Designing a helical binder for a retrotransposon gag domain

The chemical problem at this site is that oily and charged side chains lie close together. The target, a retrotransposon gag domain-containing protein from Bilateria, offers a largely helical surface where leucines and phenylalanines mingle with aspartates, glutamates and arginines. A binder has to cover the nonpolar groups without stranding the charges away from water.

Target sequence: QLSPPSILNLQGNLAENWRRFKHQFEIFLIASRIVEKTEKVQAMTFLHVAGPAALDVYNTFEWEGEEDKEELAQIMGKFERYCNPRKNVTYEQHLFNIRNQSPSELIGAYVTDLKLQAKSCEFGELCDSLICDRIVCGILNDQVRCRLLHESDLTQARAIDICRAAEVSDTQVK

Starting binder, a 66-residue miniprotein: GLTFEEARRAILRASFAPGVTLDDFVREYNRIMRDNDFTPEERRYFGILGHMRYLTLEEDLRRAAA

Predicted structure:
Amino acid sequence: QLSPPSILNLQGNLAENWRRFKHQFEIFLIASRIVEKTEKVQAMTFLHVAGPAALDVYNTFEWEGEEDKEELAQIMGKFERYCNPRKNVTYEQHLFNIRNQSPSELIGAYVTDLKLQAKSCEFGELCDSLICDRIVCGILNDQVRCRLLHESDLTQARAIDICRAAEVSDTQVK
Amino acid sequence: GLTFEEARRAILRASFAPGVTLDDFVREYNRIMRDNDFTPEERRYFGILGHMRYLTLEEDLRRAAA
């Protein structure tokens, strides 16, 4: 059974404390099934778990729209910038995680955009593997996805090759 | 225990299994994370991957119901 993360420590090395808290919270959200709840419940769960010092900081944030203050990704983005003001990695990772191939988007354009978005996500050595997994999750073609899921040791390059080959076949045969 | 690559594939496949529910995915994800002693960097990967899959699966199930 996974325990909730320790409260967010807003003293000392803020960037490192935030990084650790964020990663533990993301696992907790799924493990506790709070990920199944409304955005508002998820956001309030974040503030509760992060603790009273974090709530005080949250109350100082300025919001573009009133609804943003109850969106988990927006709240976490504010804390990312507060703890590491050079960039908003948390929000950029969220945008990456929800990026699906559009209905008329060719695979080359989709992959190019994923690679561009990934530059802002600070995935480090995980970047190639996460792009590969995003391709599997986000492509429109279910038959290609099934093929990718059955590949042993699927790489980003192999995934792209499989997707491009299927795309060429579709445009030529249809 | 599962290797990193085995766990990675298991998480992906769990979310694409025929008839899968969000509940099914969360249970399998939790089992994988509970039953294996992953390094901190591996846990970081699986936190990102798990969240990515949940969001995608949620959208897929919403579309299938429409």

All structures and outcomes here are computed, with effects on binding inferred from modelled complexes instead of measured. Each design mutates the parent sequence, meaning the best binder so far, and is compared with it. Mutations are always in the binder.

1. The first design carries Ile48Glu in the binder's third helix, where the isoleucine rests against target Phe123 and Leu130. Predicted binding is greatly reduced, and the model no longer places the binder with confidence. A carboxylate on this nonpolar patch would probably give up water and get nothing back. The starting binder remains the parent sequence.

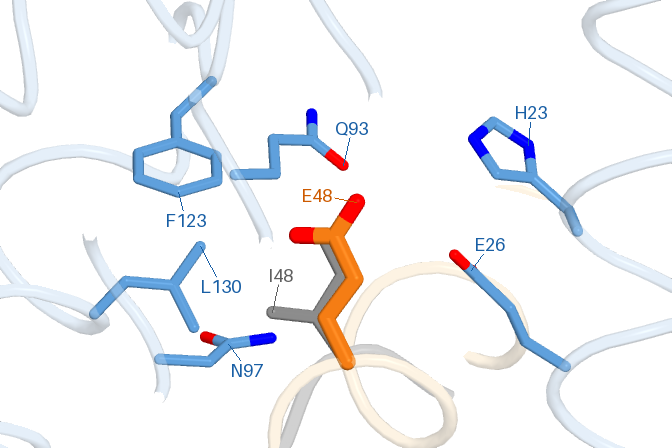
Ile48Glu overlaid on the parent's pose near target Phe123 and Leu130, with the old side chain gray, the new one orange and target residues blue. Throughout, dashed lines are the polar contacts of just the one model drawn; the text follows the consensus of the predictions, so the two can differ.

2. This design combines Arg9Met, Asp37Pro and Arg53Lys. Arg9, in the first helix, grazes target Glu151 and Asp153; Asp37, in a loop, has no lasting contact; Arg53, in the third helix, lies against target Cys137. The result is expected to be a much stronger binder and becomes the parent sequence. Met9 settles on target Leu149, Lys53 stays on Cys137, and Pro37 remains clear of the target. Added nonpolar contact or a stiffer loop could contribute, but this design cannot separate them.

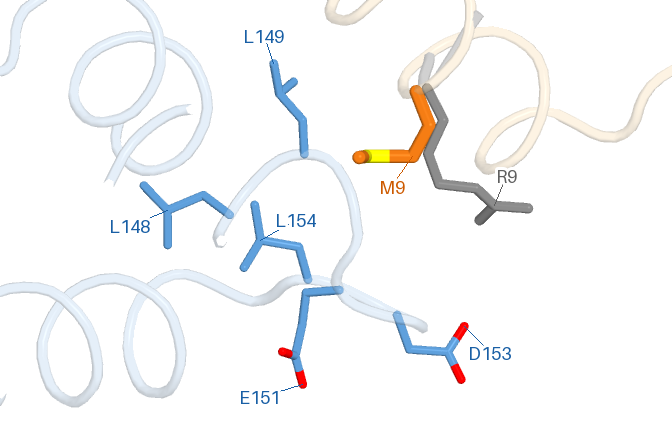
Arg9Met beside target Leu149, Glu151 and Asp153.

3. Met9Arg restores the original residue in place of the methionine that touches target Leu149. Predicted binding is essentially unchanged, and the parent sequence stays. The arginine now hydrogen bonds to the backbone of Leu149, so this position seems able to use either chemistry. By inference, the previous gain owes more to Asp37Pro, Arg53Lys or both, although their contacts do not explain it.

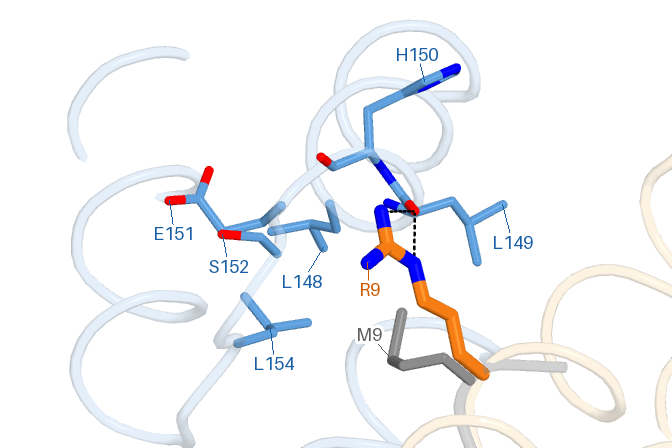
Met9Arg near target Leu149, His150 and Glu151.

4. Val26Ile, Leu49Lys and Met52Gln come together. Val26, in the second helix, touches target Ile30 and Arg33. In the third helix, Leu49 lies on target Asp133, while Met52 spans target Asn97, Asp133, Arg134 and Cys137. The set is predicted to destabilize the complex severely and is dropped. No reliable pose emerges. Making two central nonpolar residues polar is a plausible cause, though the blame cannot be divided.

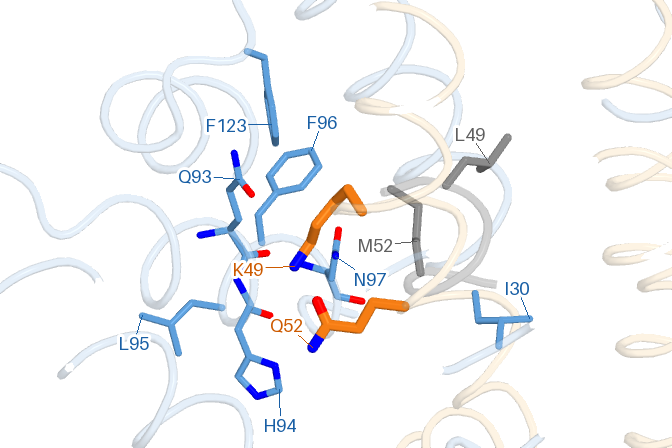
Met52Gln and Leu49Lys overlaid on the parent's pose, with target residues including Phe96, Asn97 and Phe123.

5. Arg43Thr, Tyr45Leu and Ile48Gly all alter the third helix. Arg43 touches target Ile27, and Ile48 covers target Phe123 and Leu130. Tyr45 lies across target Leu126, Ser129 and Leu130, hydrogen bonding to Asp133 and the Ser129 backbone. This design is expected to be a far weaker binder and is not kept. Its position on the target becomes uncertain. Leucine cannot supply the tyrosine's hydrogen bonds, and glycine both removes packing surface and favors helices poorly, so either could be responsible.

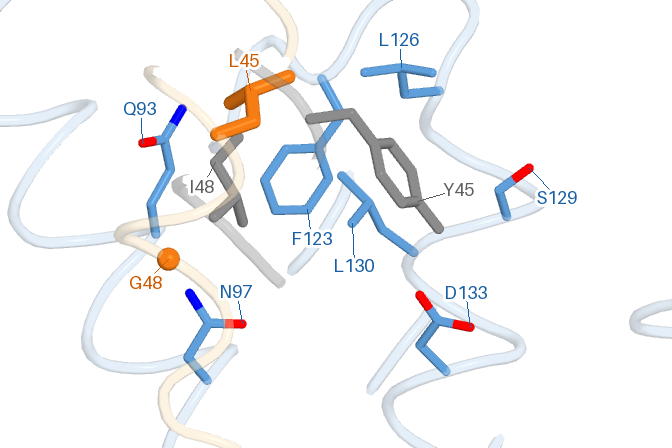
Tyr45Leu and Ile48Gly with target Phe123, Leu126, Ser129, Leu130 and Asp133.

6. Next come Arg34Glu, Leu49Arg and Met52Phe. Arg34, in the second helix, has no steady partner, whereas Leu49 and Met52 both meet target Asp133, with Met52 also reaching Asn97, Arg134 and Cys137. The combination is expected to hurt badly, so the parent sequence stands. Arg49 forms a salt bridge with Asp133, but the binder shifts, and Phe52 touches only target Gln93 and Asn97. Binder Tyr45 also loses target Ser129. The bulkier side chains may keep the helix from seating as before.

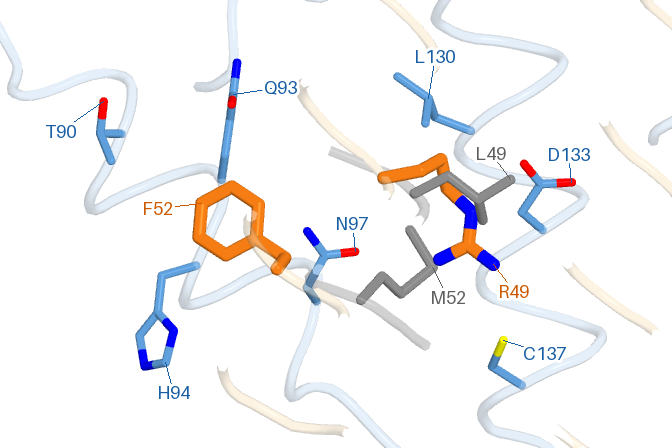
Met52Phe and Leu49Arg among target Gln93, Asn97, Leu130 and Asp133.

7. This design has Met9Gln, Arg44Tyr and Tyr54Ile. Met9 touches target Leu149. In the third helix, Arg44 packs and hydrogen bonds with target His23, and Tyr54 lies against target Val35 and Glu36, hydrogen bonding to their backbone. Predicted binding falls sharply, and none of the mutations is retained. Gln9 only skims the target, Tyr44 rests on target Leu126 instead of His23, and Ile54 finds no stable contact. Several attachments loosen at once, which probably outweighs the new packing.

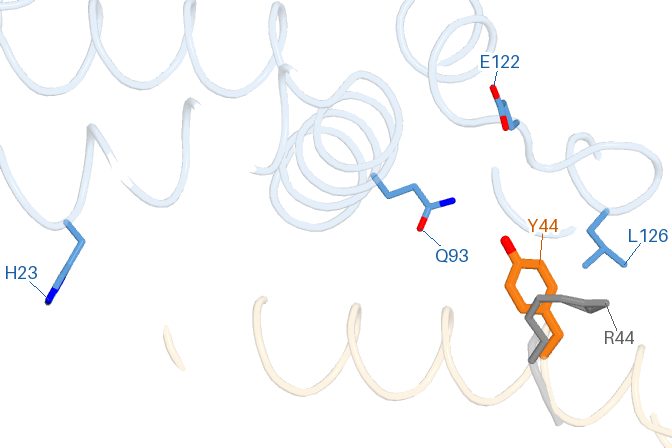
Arg44Tyr with target His23, Glu122 and Leu126.

8. Phe16Leu, Asp23Gly and Tyr54Phe each trim a side chain. Phe16, in the first helix, covers target Arg145 and Leu149. Asp23, in the second, pairs with target Arg33 but sits near the like-charged Glu36, and Tyr54 hydrogen bonds to the backbone of target Val35 and Glu36. The mutations are predicted to destabilize the complex greatly and are discarded. With no dependable pose to inspect, the lost aromatic surface, salt bridge and hydroxyl all remain possible causes.

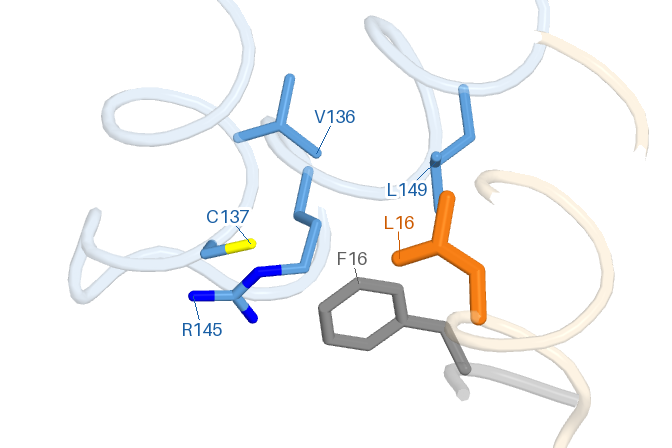
Phe16Leu overlaid on the parent's pose beside target Val136, Cys137, Arg145 and Leu149.

9. Arg34His, Leu49Met and Leu55Asn are tried together. Arg34 stands clear of the target, Leu49 rests on target Asp133, and Leu55, in the third helix, brushes target His94 and Ile98. Predicted binding is reduced, and the parent sequence is kept. Met49 makes only glancing contact with target Leu130 and Asp133, His34 and Asn55 make nothing steady, and binder Met52 loses target Cys137. Being nonpolar may not be enough at position 49, though the other mutations could share the cost.

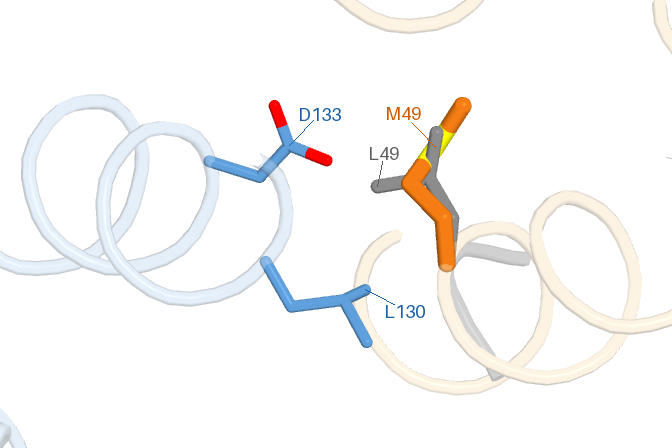
Leu49Met beside target Leu130 and Asp133.

10. Leu22Gln changes a second-helix residue that only just reaches target Glu36. It is expected to help, and this design becomes the parent sequence. Gln22 has no persistent target contact, while elsewhere binder Phe16 gains target Cys137 and binder Lys53 loses it. A polar residue may suit a spot outside the interface, but the contacts give no clear explanation.

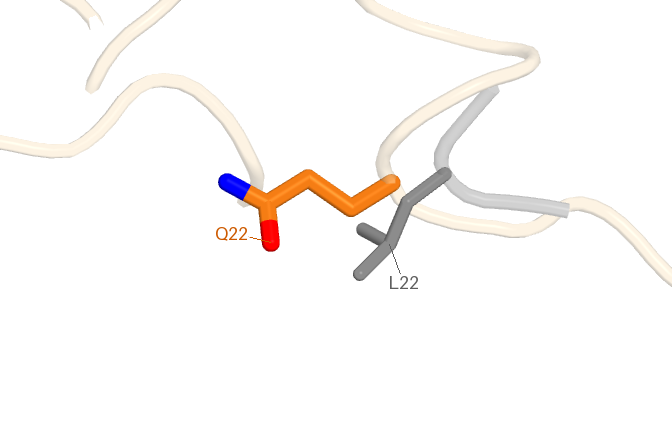
Leu22Gln, with no target residue close enough to be drawn.

11. Glu41Leu, His51Asp and Lys53Ala lie along the third helix. Glu41 touches target Leu126, His51 grazes target Asn97, and Lys53 now has no steady partner. Predicted binding is improved, and all three pass into the parent sequence. Leu41 packs against target Glu125 and Leu126, whereas Asp51 and Ala53 engage the target about as little as their predecessors. Binder Arg44 gains target Leu126 and binder Leu55 settles on target Ile98, although Tyr45 loses its bond to the target Ser129 backbone. Replacing an acid with leucine beside a target acid and leucine makes chemical sense, but its share of the gain is not isolated.

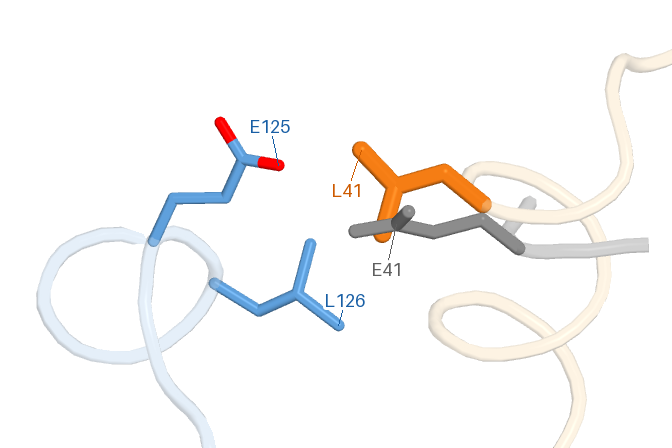
Glu41Leu against target Glu125 and Leu126.

12. This design brings Arg13Met, Asp51Ser and Met52Phe. Arg13, in the first helix, lies on target Leu149 and hydrogen bonds to its backbone. Asp51 skims target Asn97, and Met52 nestles among target Phe96, Asn97, Asp133, Arg134 and Cys137. The outcome is a much weaker predicted binder, which is set aside. Met13 keeps the packing but loses the hydrogen bond, binder Phe16 leaves Leu149, and Ser51 changes little. Phe52 retains most of the methionine's neighbors and adds target Leu130, yet misses Cys137, as in design 6. A rigid ring may fit poorly here, though the loss at position 13 could matter as much.

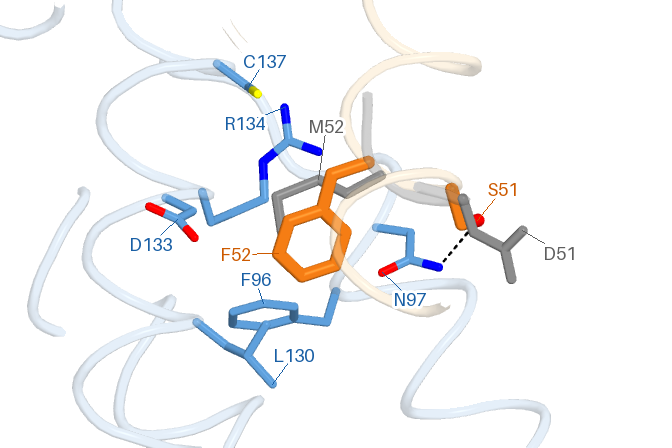
Met52Phe and Asp51Ser with target Phe96, Asn97, Asp133, Arg134 and Cys137.

13. Leu49Lys, on its own, replaces the leucine lying against target Asp133. It is expected to hurt greatly and is not adopted. Lys49 does form a salt bridge with Asp133 and touches target Leu130, but binder Met52 loses target Asp133 and Arg134, and binder Tyr45 loses target Ser129. The ion pair apparently cannot repay the disturbed packing and the cost of shedding water. Together with the arginine and methionine designs, this suggests that leucine's compact, branched shape helps its neighbors fit.

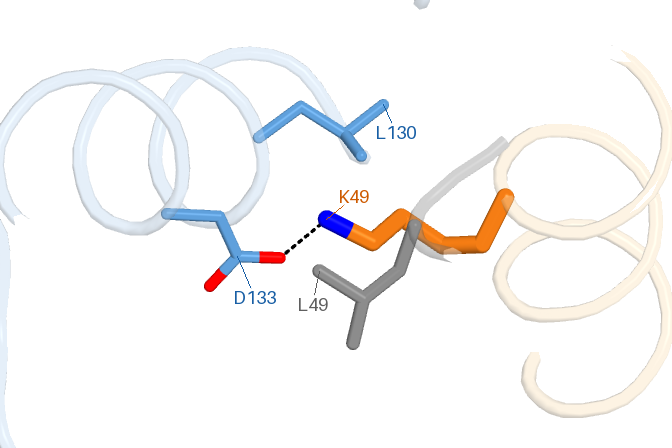
Leu49Lys beside target Leu130 and Asp133.

14. Ile48Val removes one carbon from the side chain covering target Phe123 and Leu130. Predicted binding stays about the same, and the parent sequence keeps isoleucine. Valine reaches the same target residues. Unlike glutamate or glycine, it preserves a nonpolar side chain branched next to the backbone, which is probably what this patch needs.

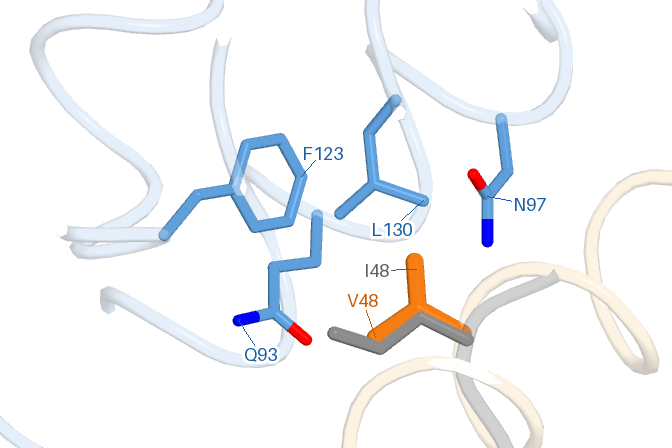
Ile48Val against target Phe123 and Leu130.

15. Ile48Leu, Leu49Lys and Glu59Ile are combined. Ile48 touches target Phe123 and Leu130, Leu49 touches target Asp133, and Glu59, farther along the same helix, has no regular contact. The design is predicted to destabilize the complex strongly and is dropped. Leu48 loses Phe123, Lys49 lies on Asp133 without a salt bridge, and Ile59 stays unengaged. Binder Met52 comes away from target Asn97, Asp133 and Arg134. Since Leu49Lys alone has a large predicted cost, this says little about leucine at position 48.

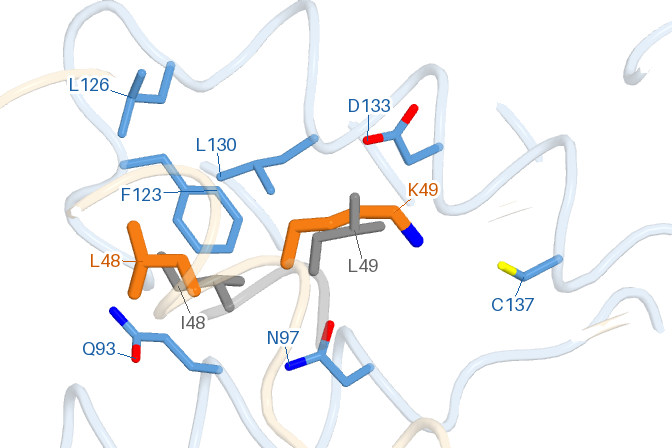
Ile48Leu and Leu49Lys with target Phe123, Leu130 and Asp133.

16. Met9Arg is joined by Asp60Asn and Arg63Glu. Met9 rests on target Leu149, while the other two residues, near the end of the third helix, have no steady target contact. Predicted binding is effectively unchanged, so the parent sequence holds. Arg9 lightly touches target Leu149, Glu151 and Ser152, and Asn60 and Glu63 remain off the interface. These positions appear tolerant of the changes in charge.

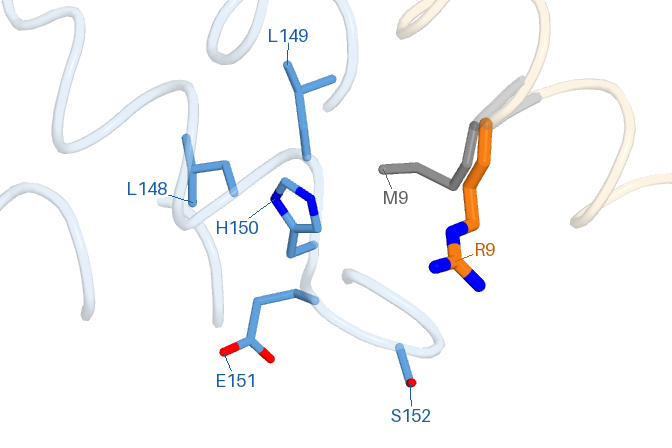
Met9Arg near target Leu149, Glu151 and Ser152.

The best overall is design 11, which is expected to be a much stronger binder than the start and has a confidently modelled interface. It carries Arg9Met, Leu22Gln, Asp37Pro, Glu41Leu, His51Asp and Arg53Ala.

Final sequence: GLTFEEARMAILRASFAPGVTQDDFVREYNRIMRDNPFTPLERRYFGILGDMAYLTLEEDLRRAAA

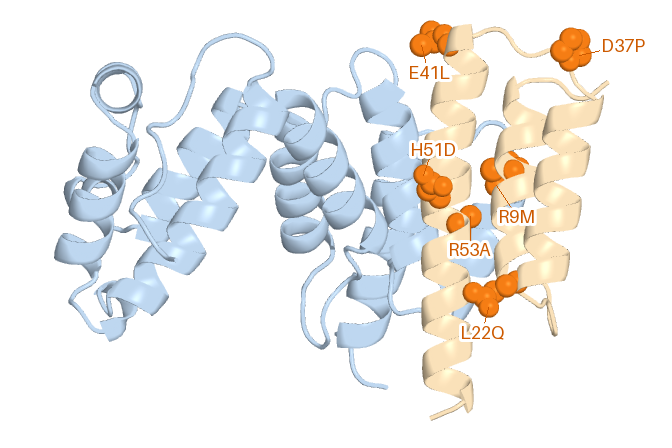
The whole final complex, with the target pale blue, the binder pale orange and side chains that differ from the start as orange spheres.

The predictions favor a binder whose third helix presents a closely fitted, mostly nonpolar face. That means isoleucine or valine at position 48 over target Phe123 and Leu130, leucine at 49 against target Asp133, and flexible methionine at 52 reaching from target Phe96 to Cys137. Binder Tyr45 combines packing with a hydrogen bond to Asp133, while Leu41 and Leu55 extend the face to target Leu126 and Ile98. In the first helix, Arg8 supplies the salt bridge to target Asp133, and Arg13 and Phe16 hold target Leu149. Support for positions 13, 16, 41, 45, 52 and 55 comes from contacts and combined mutations, so it is less certain than for 48 and 49.

The predictions accept methionine or arginine at position 9 and favor glutamine over leucine at 22. They argue against an acid at 48, a positive charge at 49 even when it pairs with the target's aspartate, and, more tentatively, an aromatic or polar replacement at 52. At this site, preserving the central packing appears to matter more than adding a salt bridge.